Q: The target is a zinc finger CHCC-type domain-containing protein from Rhodospirillales.

Target sequence: MPDPTAAAPPQARPAPTEVIEVDSRTVACDGGDGALGHPRVFLRIPGHDVMCPYCSRLFVLKPGAGDDHGH

Starting nanobody: QVQLVESGGGLVQAGDSLRLSCAASGRTDIIVAMAWFRQAPGKEREFVAAIILEFGNTYYADSVRGRFTISKDNAKNTVNLRMNSLKSEDTAIYYCAAAEFFDEDKRYRESLYDYWGQGTQVTVSS

Predicted complex (target, then binder):
């Protein structure tokens, strides 16, 4: 069922393990070499950021990135 | 809501080529990858190929590597499967699938894919 309470205050996400600025709305994540490493996944940033569900790295779209000026 | 419509199936002879297309519509901005699966009579549906829409990375099942090519066209919401050197073993219903999240190690799993088309029949006769 859709959530009719979307007007609630912003909800806290889990704390990011790392914040990474990116130039594209599609990003790849493998969690790095350490204990947070995982198989490579691909994520789509619909607004300004997306968090990897495996390692909680937060990918944040750089200001002005992700927009095309007309191909 | 994402809708997928396959086209291009048909009857061909062994050794022929065929091109399938899959058009995505609706909320296509949430899709990171598209894929083809196929199901031969009496068999489980199996992975054929996948592509990451923005990056162009491609993945193939061993049985089709070197013969099939997955690609996207200029519309970005359409992917194609060029099938060369077709064999009778390629006879199947071919399904387009799309994923909001793509784990390259789980590409063979139907559960990775959130949206599915209705399928198009490919029949290869000798």
């Amino acid at each position: 069922m859709p959530d009719p309470t979307a007007a609630a205050p912003p909800q806290a996400r889990p704390a990011p393990t790392e914040v990474i600025e990116v130039d594209s709305r599609t990003v790849a994540c493998d969690g790095g070499d350490g204990a947070l490493g995982h198989p490579r996944v691909f994520l789509r940033i619909p607004g300004h950021d997306v968090m990897c569900p495996y390692c909680s790295r937060l990918f944040v779209l750089k200001p002005g990135a992700g927009d095309d000026h007309g191909h | 809501q994402v809708q997928l419509v396959e086209s291009g199936g048909g009857l061909v002879q062994a050794g022929d080529s065929l091109r399938l297309s899959c058009a995505a519509s609706g909320r296509t901005d949430i899709i990171v990858a598209m894929a083809w699966f196929r199901q031969a009579p009496g068999k489980e549906r199996e992975f054929v190929a996948a592509i990451i829409l923005e990056f162009g990375n491609t993945y193939y099942a061993d049985s089709v590597r070197g013969r099939f090519t997955i690609s996207k066209d200029n519309a970005k919401n359409t992917v194609n499967l060029r099938m060369n050197s077709l064999k009778s073993e390629d006879t199947a219903i071919y399904y387009c699938a799309a994923a909001e999240f793509f784990d390259e190690d789980k590409r063979y799993r139907e559960s990775l894919y959130d949206y599915w088309g209705q399928g198009t029949q490919v029949t290869v006769s000798s």

All structures here are computed models, and the binding outcomes are predictions drawn from them, not measurements.

Numbering each chain sequentially, what happens when the nanobody takes Ile30 to Asn and Ile52 to Leu?

A: Ile30 in CDR1 grazes target Arg44, and Ile52 in CDR2 rests on target Phe42. The variant ranks lower, so the starting design remains the baseline. No reliable binding geometry emerges to show which substitution is responsible.

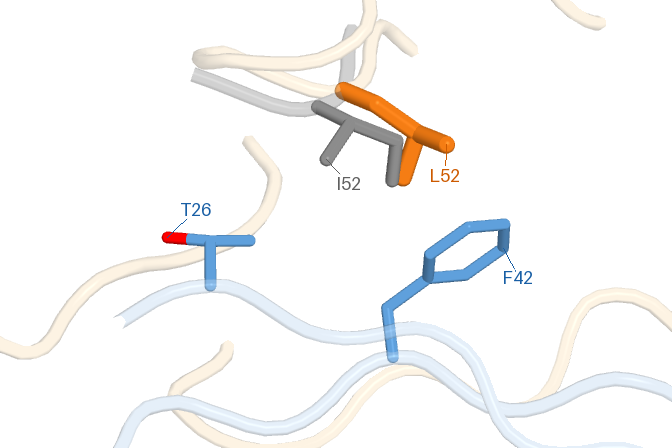
Ile52 to Leu near target Thr26 and Phe42, with the old side chain gray, the new one orange and target residues blue. In every panel, a dashed line is a polar contact in that particular model; only those that persist from model to model count as bonds in the text.

Q: What about Phe102 to Gln with Asp105 to Phe, in CDR3?

A: Phe102 lies against target Phe42, their backbones hydrogen-bonded, while Asp105 meets target Pro39. Predicted affinity is far lower, and the nanobody's placement is uncertain. Gln could still make the backbone bond, so lost aromatic packing is a plausible cause.

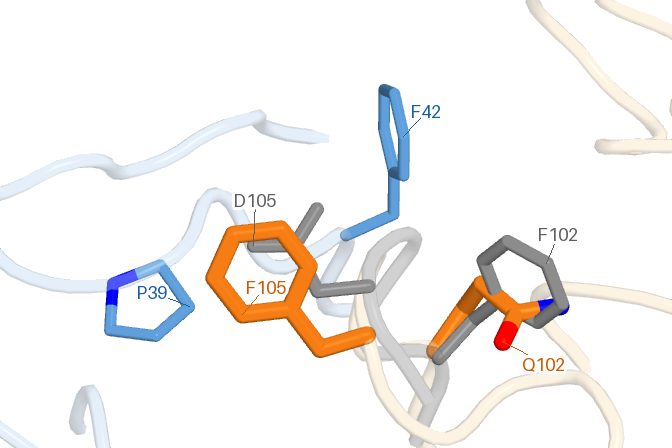
Phe102 to Gln and Asp105 to Phe, with target Pro39 and Phe42.

Q: And Glu54 to Tyr, Tyr59 to Phe and Glu104 to Met?

A: Glu54 contacts target Thr26 and forms a salt bridge with target Arg44. Tyr59 skims target Arg40 and Phe42, and Glu104 holds that Arg40 through packing, a backbone hydrogen bond and a salt bridge. This variant underperforms in silico, with no dependable structure. Removing the acidic partners of both arginines may contribute.

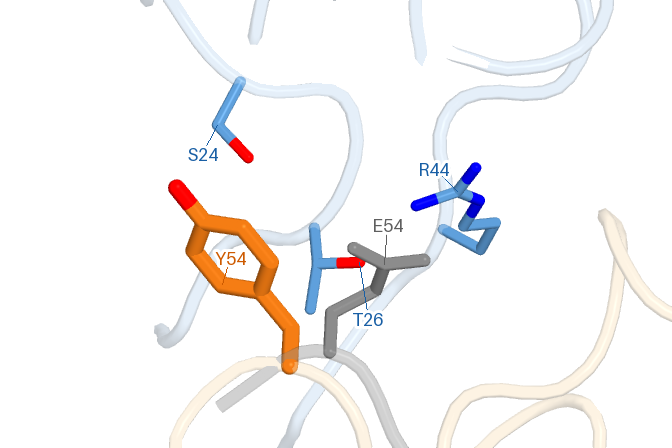
Glu54 to Tyr, with target Ser24, Thr26 and Arg44.

Q: How does Asp29 to Glu with Phe102 to Thr fare?

A: Asp29 has a backbone hydrogen bond to target Arg44, and Phe102 sits on target Phe42. The pair is predicted to weaken binding greatly. The geometry is unresolved, but Glu keeps the charge, so suspicion falls on trading a large ring for small, polar Thr.

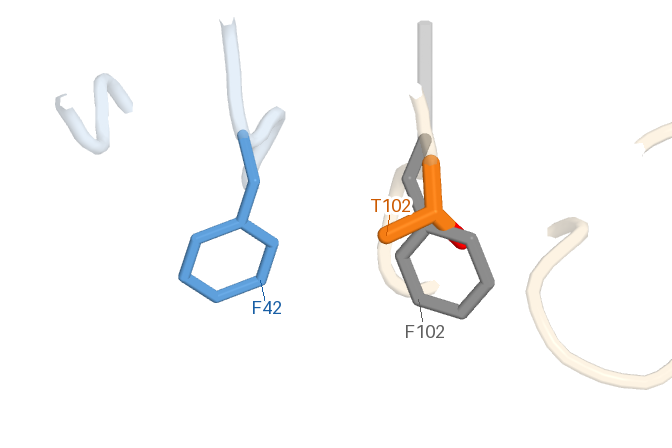
Phe102 to Thr beside target Phe42.

Q: What follows from Thr28 to Arg, Val32 to Ile and Glu54 to Gly?

A: Thr28 has no consistent contact, Val32 touches target Phe42, and Glu54 engages target Thr26 and Arg44. The variant ranks higher and becomes the baseline. Ile32 spans target Thr26, Phe42, Leu43 and Arg44, and binder Phe55 gains target Ala28. Arg28 finds no steady partner, and Gly54 only brushes Thr26. Broader nonpolar packing may outweigh the lost salt bridge, though no substitution is tested alone.

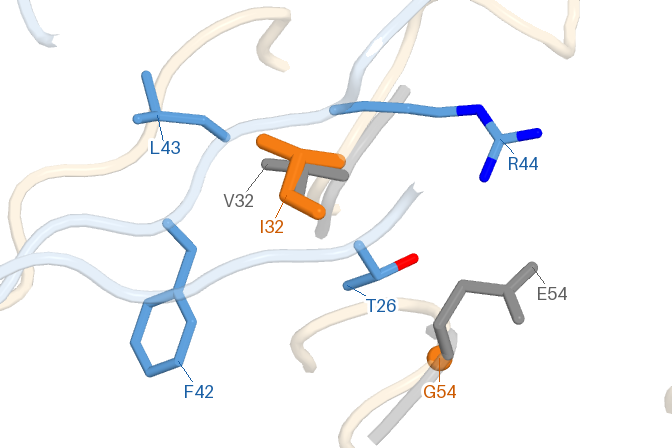
Val32 to Ile and Glu54 to Gly, with target Thr26, Phe42, Leu43 and Arg44.

Q: From there, what of Ile32 to Phe, Leu53 to Lys and Phe101 to Ile?

A: Ile32 fills that patch, and Leu53 grazes target Thr26. In the starting model, Phe101 covers target Val41, Leu43, Pro53 and Tyr54. Predicted affinity falls steeply, and no trustworthy arrangement appears. A ring may crowd position 32, while Ile may underfill position 101.

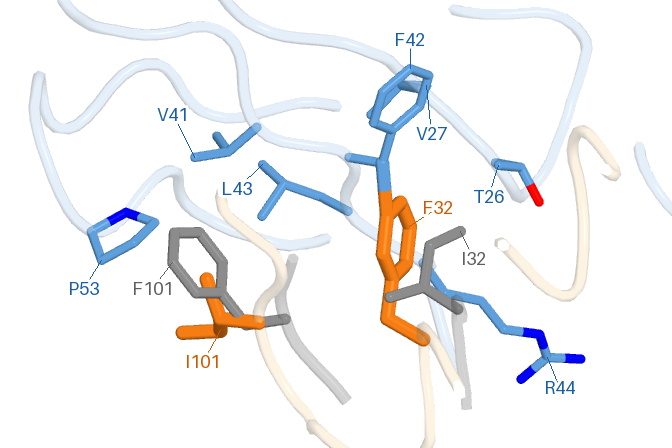
Ile32 to Phe and Phe101 to Ile, with target residues including Val41, Phe42, Leu43 and Pro53.

Q: And Leu53 to Tyr with Glu104 to Gln?

A: Leu53 is at the fringe by target Thr26, whereas Glu104 is bonded to target Arg40. The combination is predicted to diminish binding. Tyr53 stays peripheral, and Gln104 only skims target Arg40 and Phe42, without the salt bridge or backbone bond. Gln is similar in size but neutral, suggesting that the charge helps seat this stretch of CDR3.

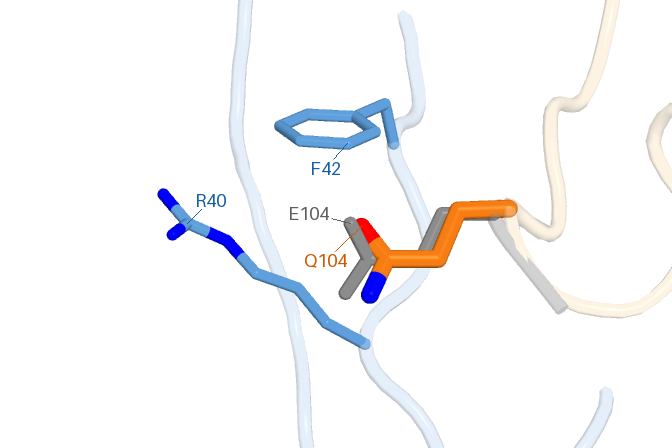
Glu104 to Gln, with target Arg40 and Phe42.

Q: What about Ile32 to Val, Asp103 to Glu and Asp105 to Tyr?

A: Ile32 covers the patch around target Phe42. Asp103 contacts target Val41 and hydrogen-bonds to target Tyr54, and Asp105 meets target Pro39. The variant ranks lower. Glu103 and Tyr105 preserve those contacts, but Val32 retains only Phe42, so its shorter reach is the likeliest explanation.

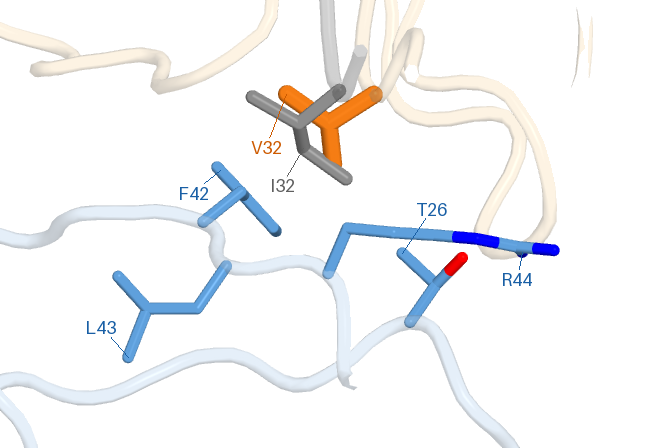
Ile32 to Val, with target Thr26, Phe42, Leu43 and Arg44.

Q: How do Ile52 to Leu and Leu53 to Ile compare?

A: Ile52 leans on target Phe42, and Leu53 brushes target Thr26. The swap underperforms in silico. Both contacts persist and binder Ile30 gains target Pro46, but binder Phe55 loses target Ala28, and Glu104 loses its packing and backbone bond with target Arg40. Altered branching may disturb how neighboring loops sit.

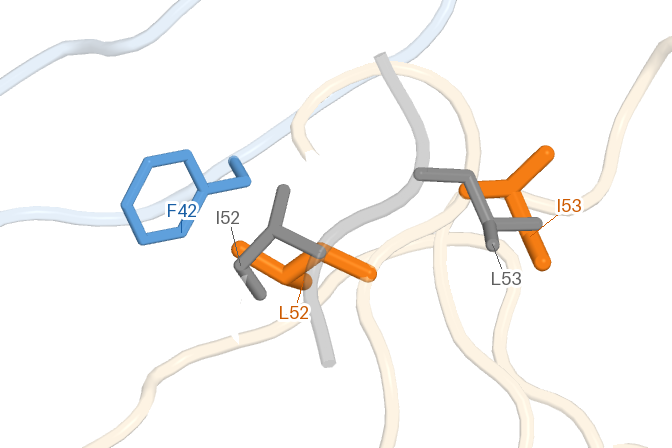
Ile52 to Leu and Leu53 to Ile, with target Phe42.

Q: And Ile32 to Arg with Leu53 to Asp?

A: Ile32 nestles among target Thr26, Phe42, Leu43 and Arg44, with Leu53 at the edge. Predicted affinity is much lower, with no credible placement. Arg would bring positive charge into a partly nonpolar patch beside a target arginine, which is probably costly.

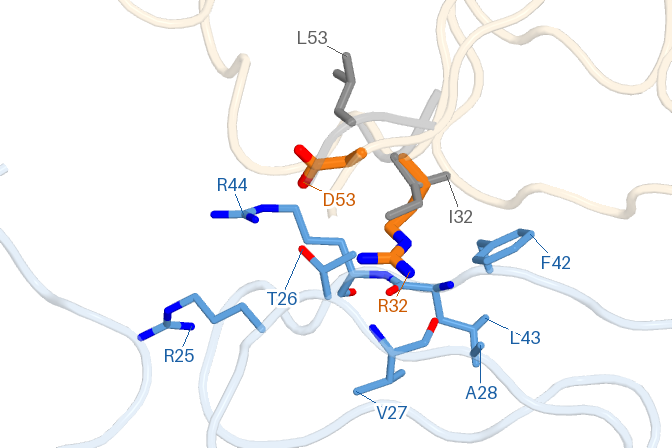
Ile32 to Arg and Leu53 to Asp overlaid on the baseline pose, near target Thr26, Phe42, Leu43 and Arg44.

Q: What do Leu53 to Trp and Asp103 to Tyr do?

A: Leu53 grazes target Thr26, while Asp103 touches target Val41 and Tyr54, hydrogen-bonding to the latter. They are predicted to strengthen binding, and both enter the baseline. Trp53 remains marginal. Tyr103 gives up the hydrogen bond but lies across target Val41, Pro53 and Tyr54, while binder Phe101 loses that Tyr54 contact. A ring plausibly suits this nonpolar surface better than a carboxylate, although Trp53 may contribute.

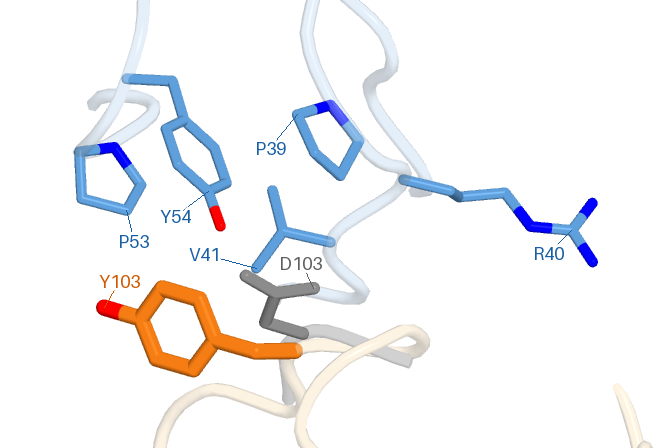
Asp103 to Tyr, with target Pro39, Arg40, Val41, Pro53 and Tyr54.

Q: What about Ile52 to Val and Glu104 to Lys?

A: Ile52 contacts target Phe42, and Glu104 pairs with target Arg40. This variant ranks far lower, its geometry unsettled. Lys likely repels the arginine, and Val may cover less of Phe42.

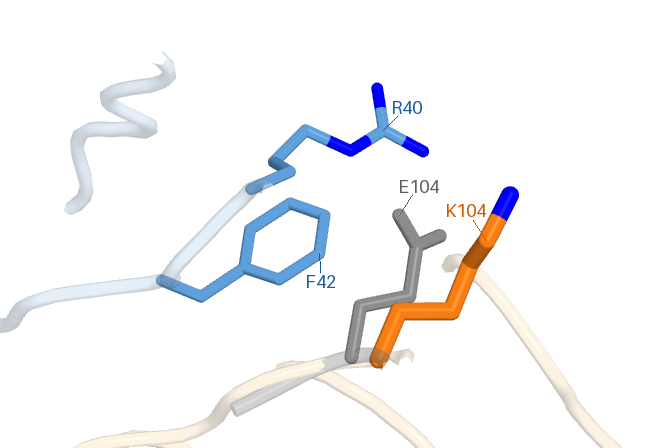
Glu104 to Lys overlaid on the baseline pose, with target Arg40 and Phe42.

Q: And Ile31 to Asp with Tyr103 to Arg?

A: Ile31 skims target Arg44, and Tyr103 covers target Val41, Pro53 and Tyr54. The pair is predicted to diminish binding sharply. Asp31 lightly touches target Arg44 and His71. Arg103 keeps Val41 and hydrogen-bonds to Tyr54 but misses Pro53. Binder Ile32 also loses target Arg44, and binder Lys106 loses a hydrogen bond to target Tyr54. A polar bond at 103 seems a poor replacement for the ring's packing.

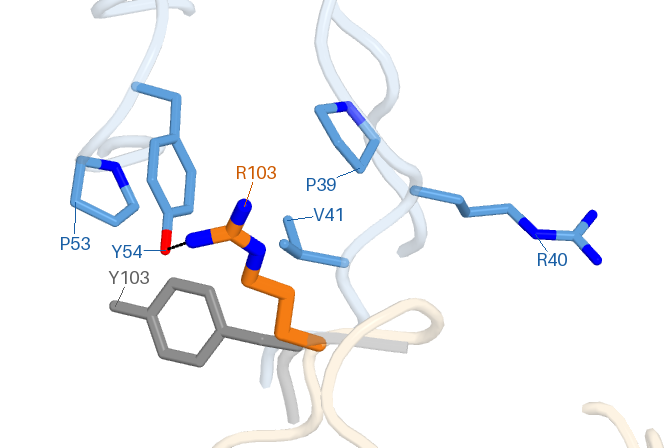
Tyr103 to Arg, with target Pro39, Arg40, Val41, Pro53 and Tyr54.

Q: How does Tyr59 to Lys with Tyr103 to Gly fare?

A: Tyr59 borders target Arg40 and Phe42, and Tyr103 occupies the surface around target Pro53. Predicted affinity drops greatly, and the complex cannot be modeled reliably. Gly removes the side chain and may loosen CDR3, while Lys could repel Arg40.

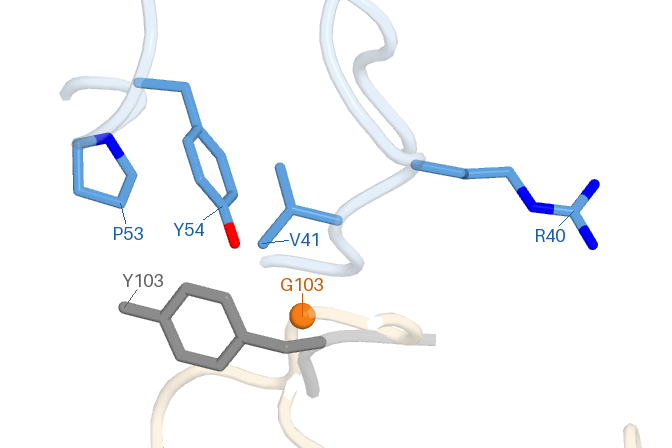
Tyr103 to Gly, with target Arg40, Val41, Pro53 and Tyr54.

Q: What of Asp29 to Leu and Ile31 to Tyr?

A: Asp29 makes a backbone hydrogen bond to target Arg44, which Ile31 just brushes. The variant outperforms the baseline in silico and replaces it. Leu29 keeps the bond and Tyr31 the glancing touch, so the contacts do not explain the gain.

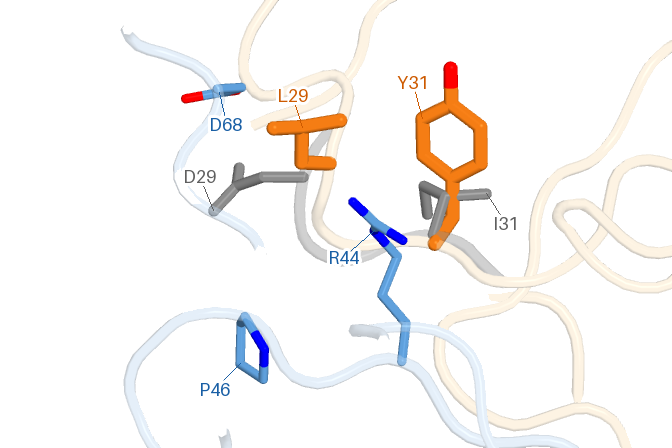
Asp29 to Leu and Ile31 to Tyr, with target Arg44, Pro46 and Asp68.

Q: And Ile30 to Val, Ile32 to Val and Tyr103 to Met?

A: Ile30 grazes target Arg44 and Pro46, while Ile32 and Tyr103 cover the patches around target Phe42 and Pro53, respectively. The variant ranks much lower. Val30 skims only Arg44, Val32 loses target Thr26 and Arg44, and Met103 loses target Val41. Binder Phe101 also leaves target Val50, and the bond from binder Lys106 to target Tyr54 disappears. Thinner packing at both patches probably adds up.

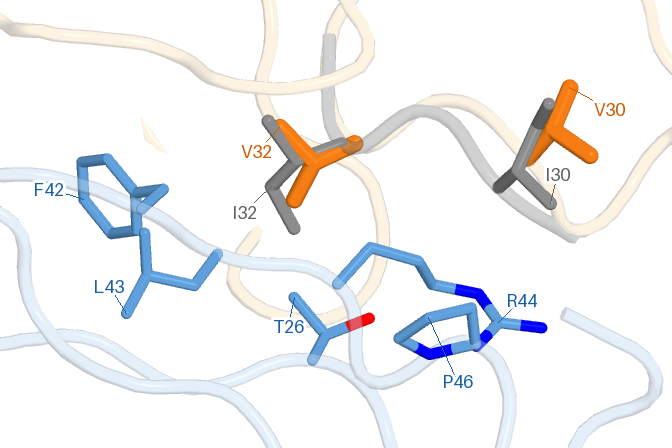
Ile32 to Val and Ile30 to Val, with target Thr26, Phe42, Leu43, Arg44 and Pro46.

Q: What about Ile32 to Val with Tyr103 to Asp?

A: Ile32 and Tyr103 hold those same patches. Restoring the starting residues is predicted to weaken binding substantially. The nanobody shifts, with Val32 reaching only target Phe42 and Leu43. Asp103 regains its hydrogen bond to target Tyr54 but loses target Pro53, and binder Phe101 leaves target Val50. Again, coverage appears to matter more than that bond.

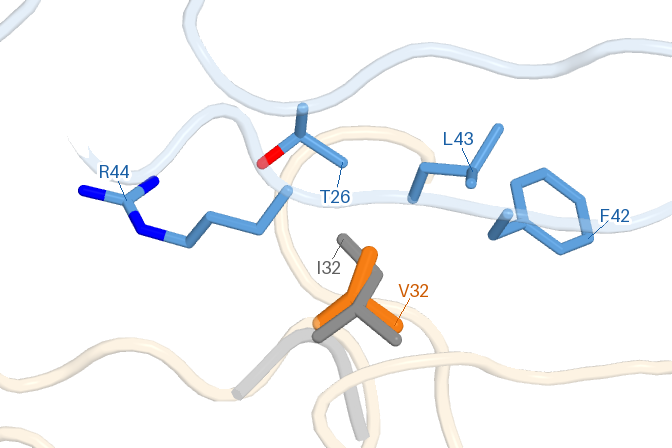
Ile32 to Val, with target Thr26, Phe42, Leu43 and Arg44.

Q: How do Leu29 to Val and Trp53 to Met compare?

A: Leu29 has the backbone bond to target Arg44, and Trp53 lightly meets target Thr26. Predicted affinity is essentially unchanged, so the baseline stays. Val29 keeps the bond and adds packing against Arg44, while Met53 remains peripheral. Both positions seem to tolerate some nonpolar variety.

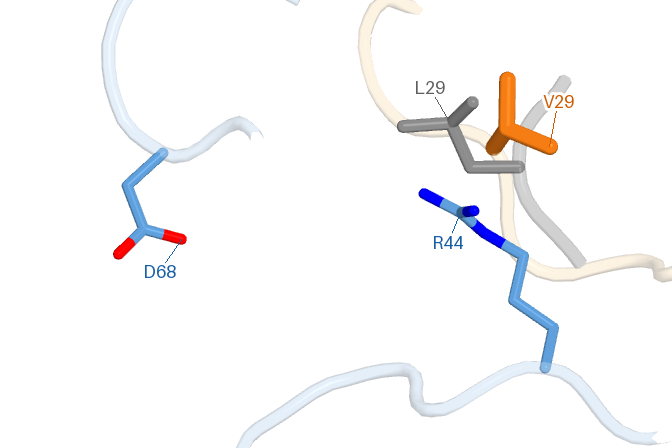
Leu29 to Val, with target Arg44 and Asp68.

Q: And Ile52 to Thr with Phe102 to His?

A: Both original residues press against target Phe42. The variant underperforms badly in silico, without a convincing binding geometry. Making both partners more polar probably undermines the hydrophobic cluster around that ring.

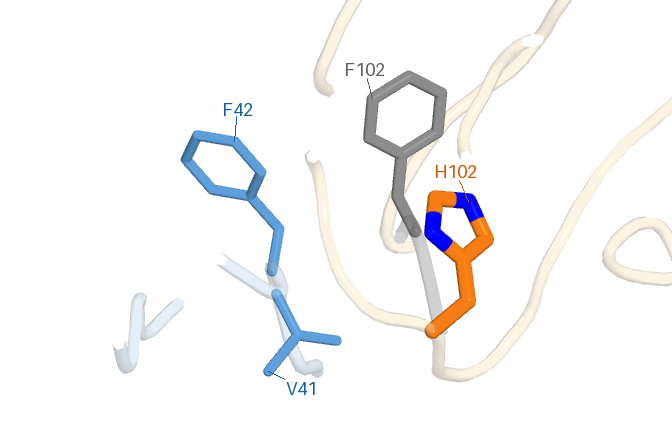
Phe102 to His overlaid on the baseline pose, with target Val41 and Phe42.

Q: Which design ranks highest overall?

A: It carries Thr28 to Arg, Asp29 to Leu, Ile31 to Tyr, Val32 to Ile, Leu53 to Trp, Glu54 to Gly and Asp103 to Tyr. Its predicted affinity is far higher than the starting design's, with moderate confidence in the modeled interface.

Final nanobody: QVQLVESGGGLVQAGDSLRLSCAASGRRLIYIAMAWFRQAPGKEREFVAAIIWGFGNTYYADSVRGRFTISKDNAKNTVNLRMNSLKSEDTAIYYCAAAEFFYEDKRYRESLYDYWGQGTQVTVSS

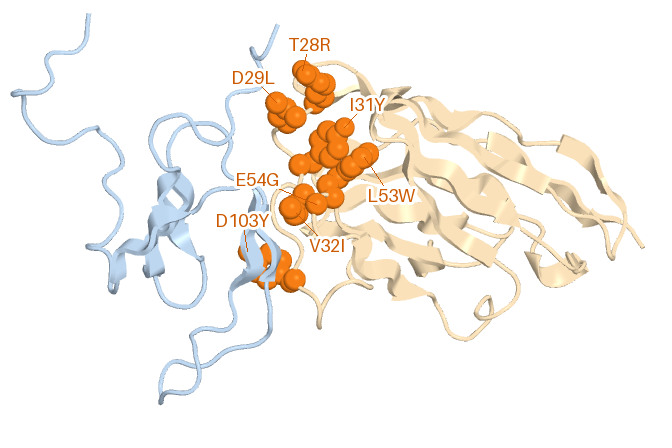
The final complex, with the target pale blue, the binder pale orange and side chains that differ from the start as orange spheres.

Q: What does this target want from a binder?

A: The predictions favor nonpolar coverage of the target strand from Val41 to Arg44 and its surroundings, though the substitutions come in groups, so individual roles are inferred. Binder Ile32, Ile52, Phe55 and Phe102 gather around target Phe42. Aromatic Phe101 and Tyr103 together cover target Val41, Leu43, Val50, Pro53 and Tyr54.

They also favor an acidic Glu104 facing target Arg40. The top design has backbone hydrogen bonds from binder positions 29, 102 and 104 to target Arg44, Phe42 and Arg40, respectively, plus a hydrogen bond from Lys106 to target Tyr54. Side chains at 29 and 53 allow some latitude.

Variants rank lower when they shrink, enlarge or charge Ile32, replace Ile52, change the aromatics at 101 to 103, or remove the negative charge at 104, so the predictions favor keeping those residues.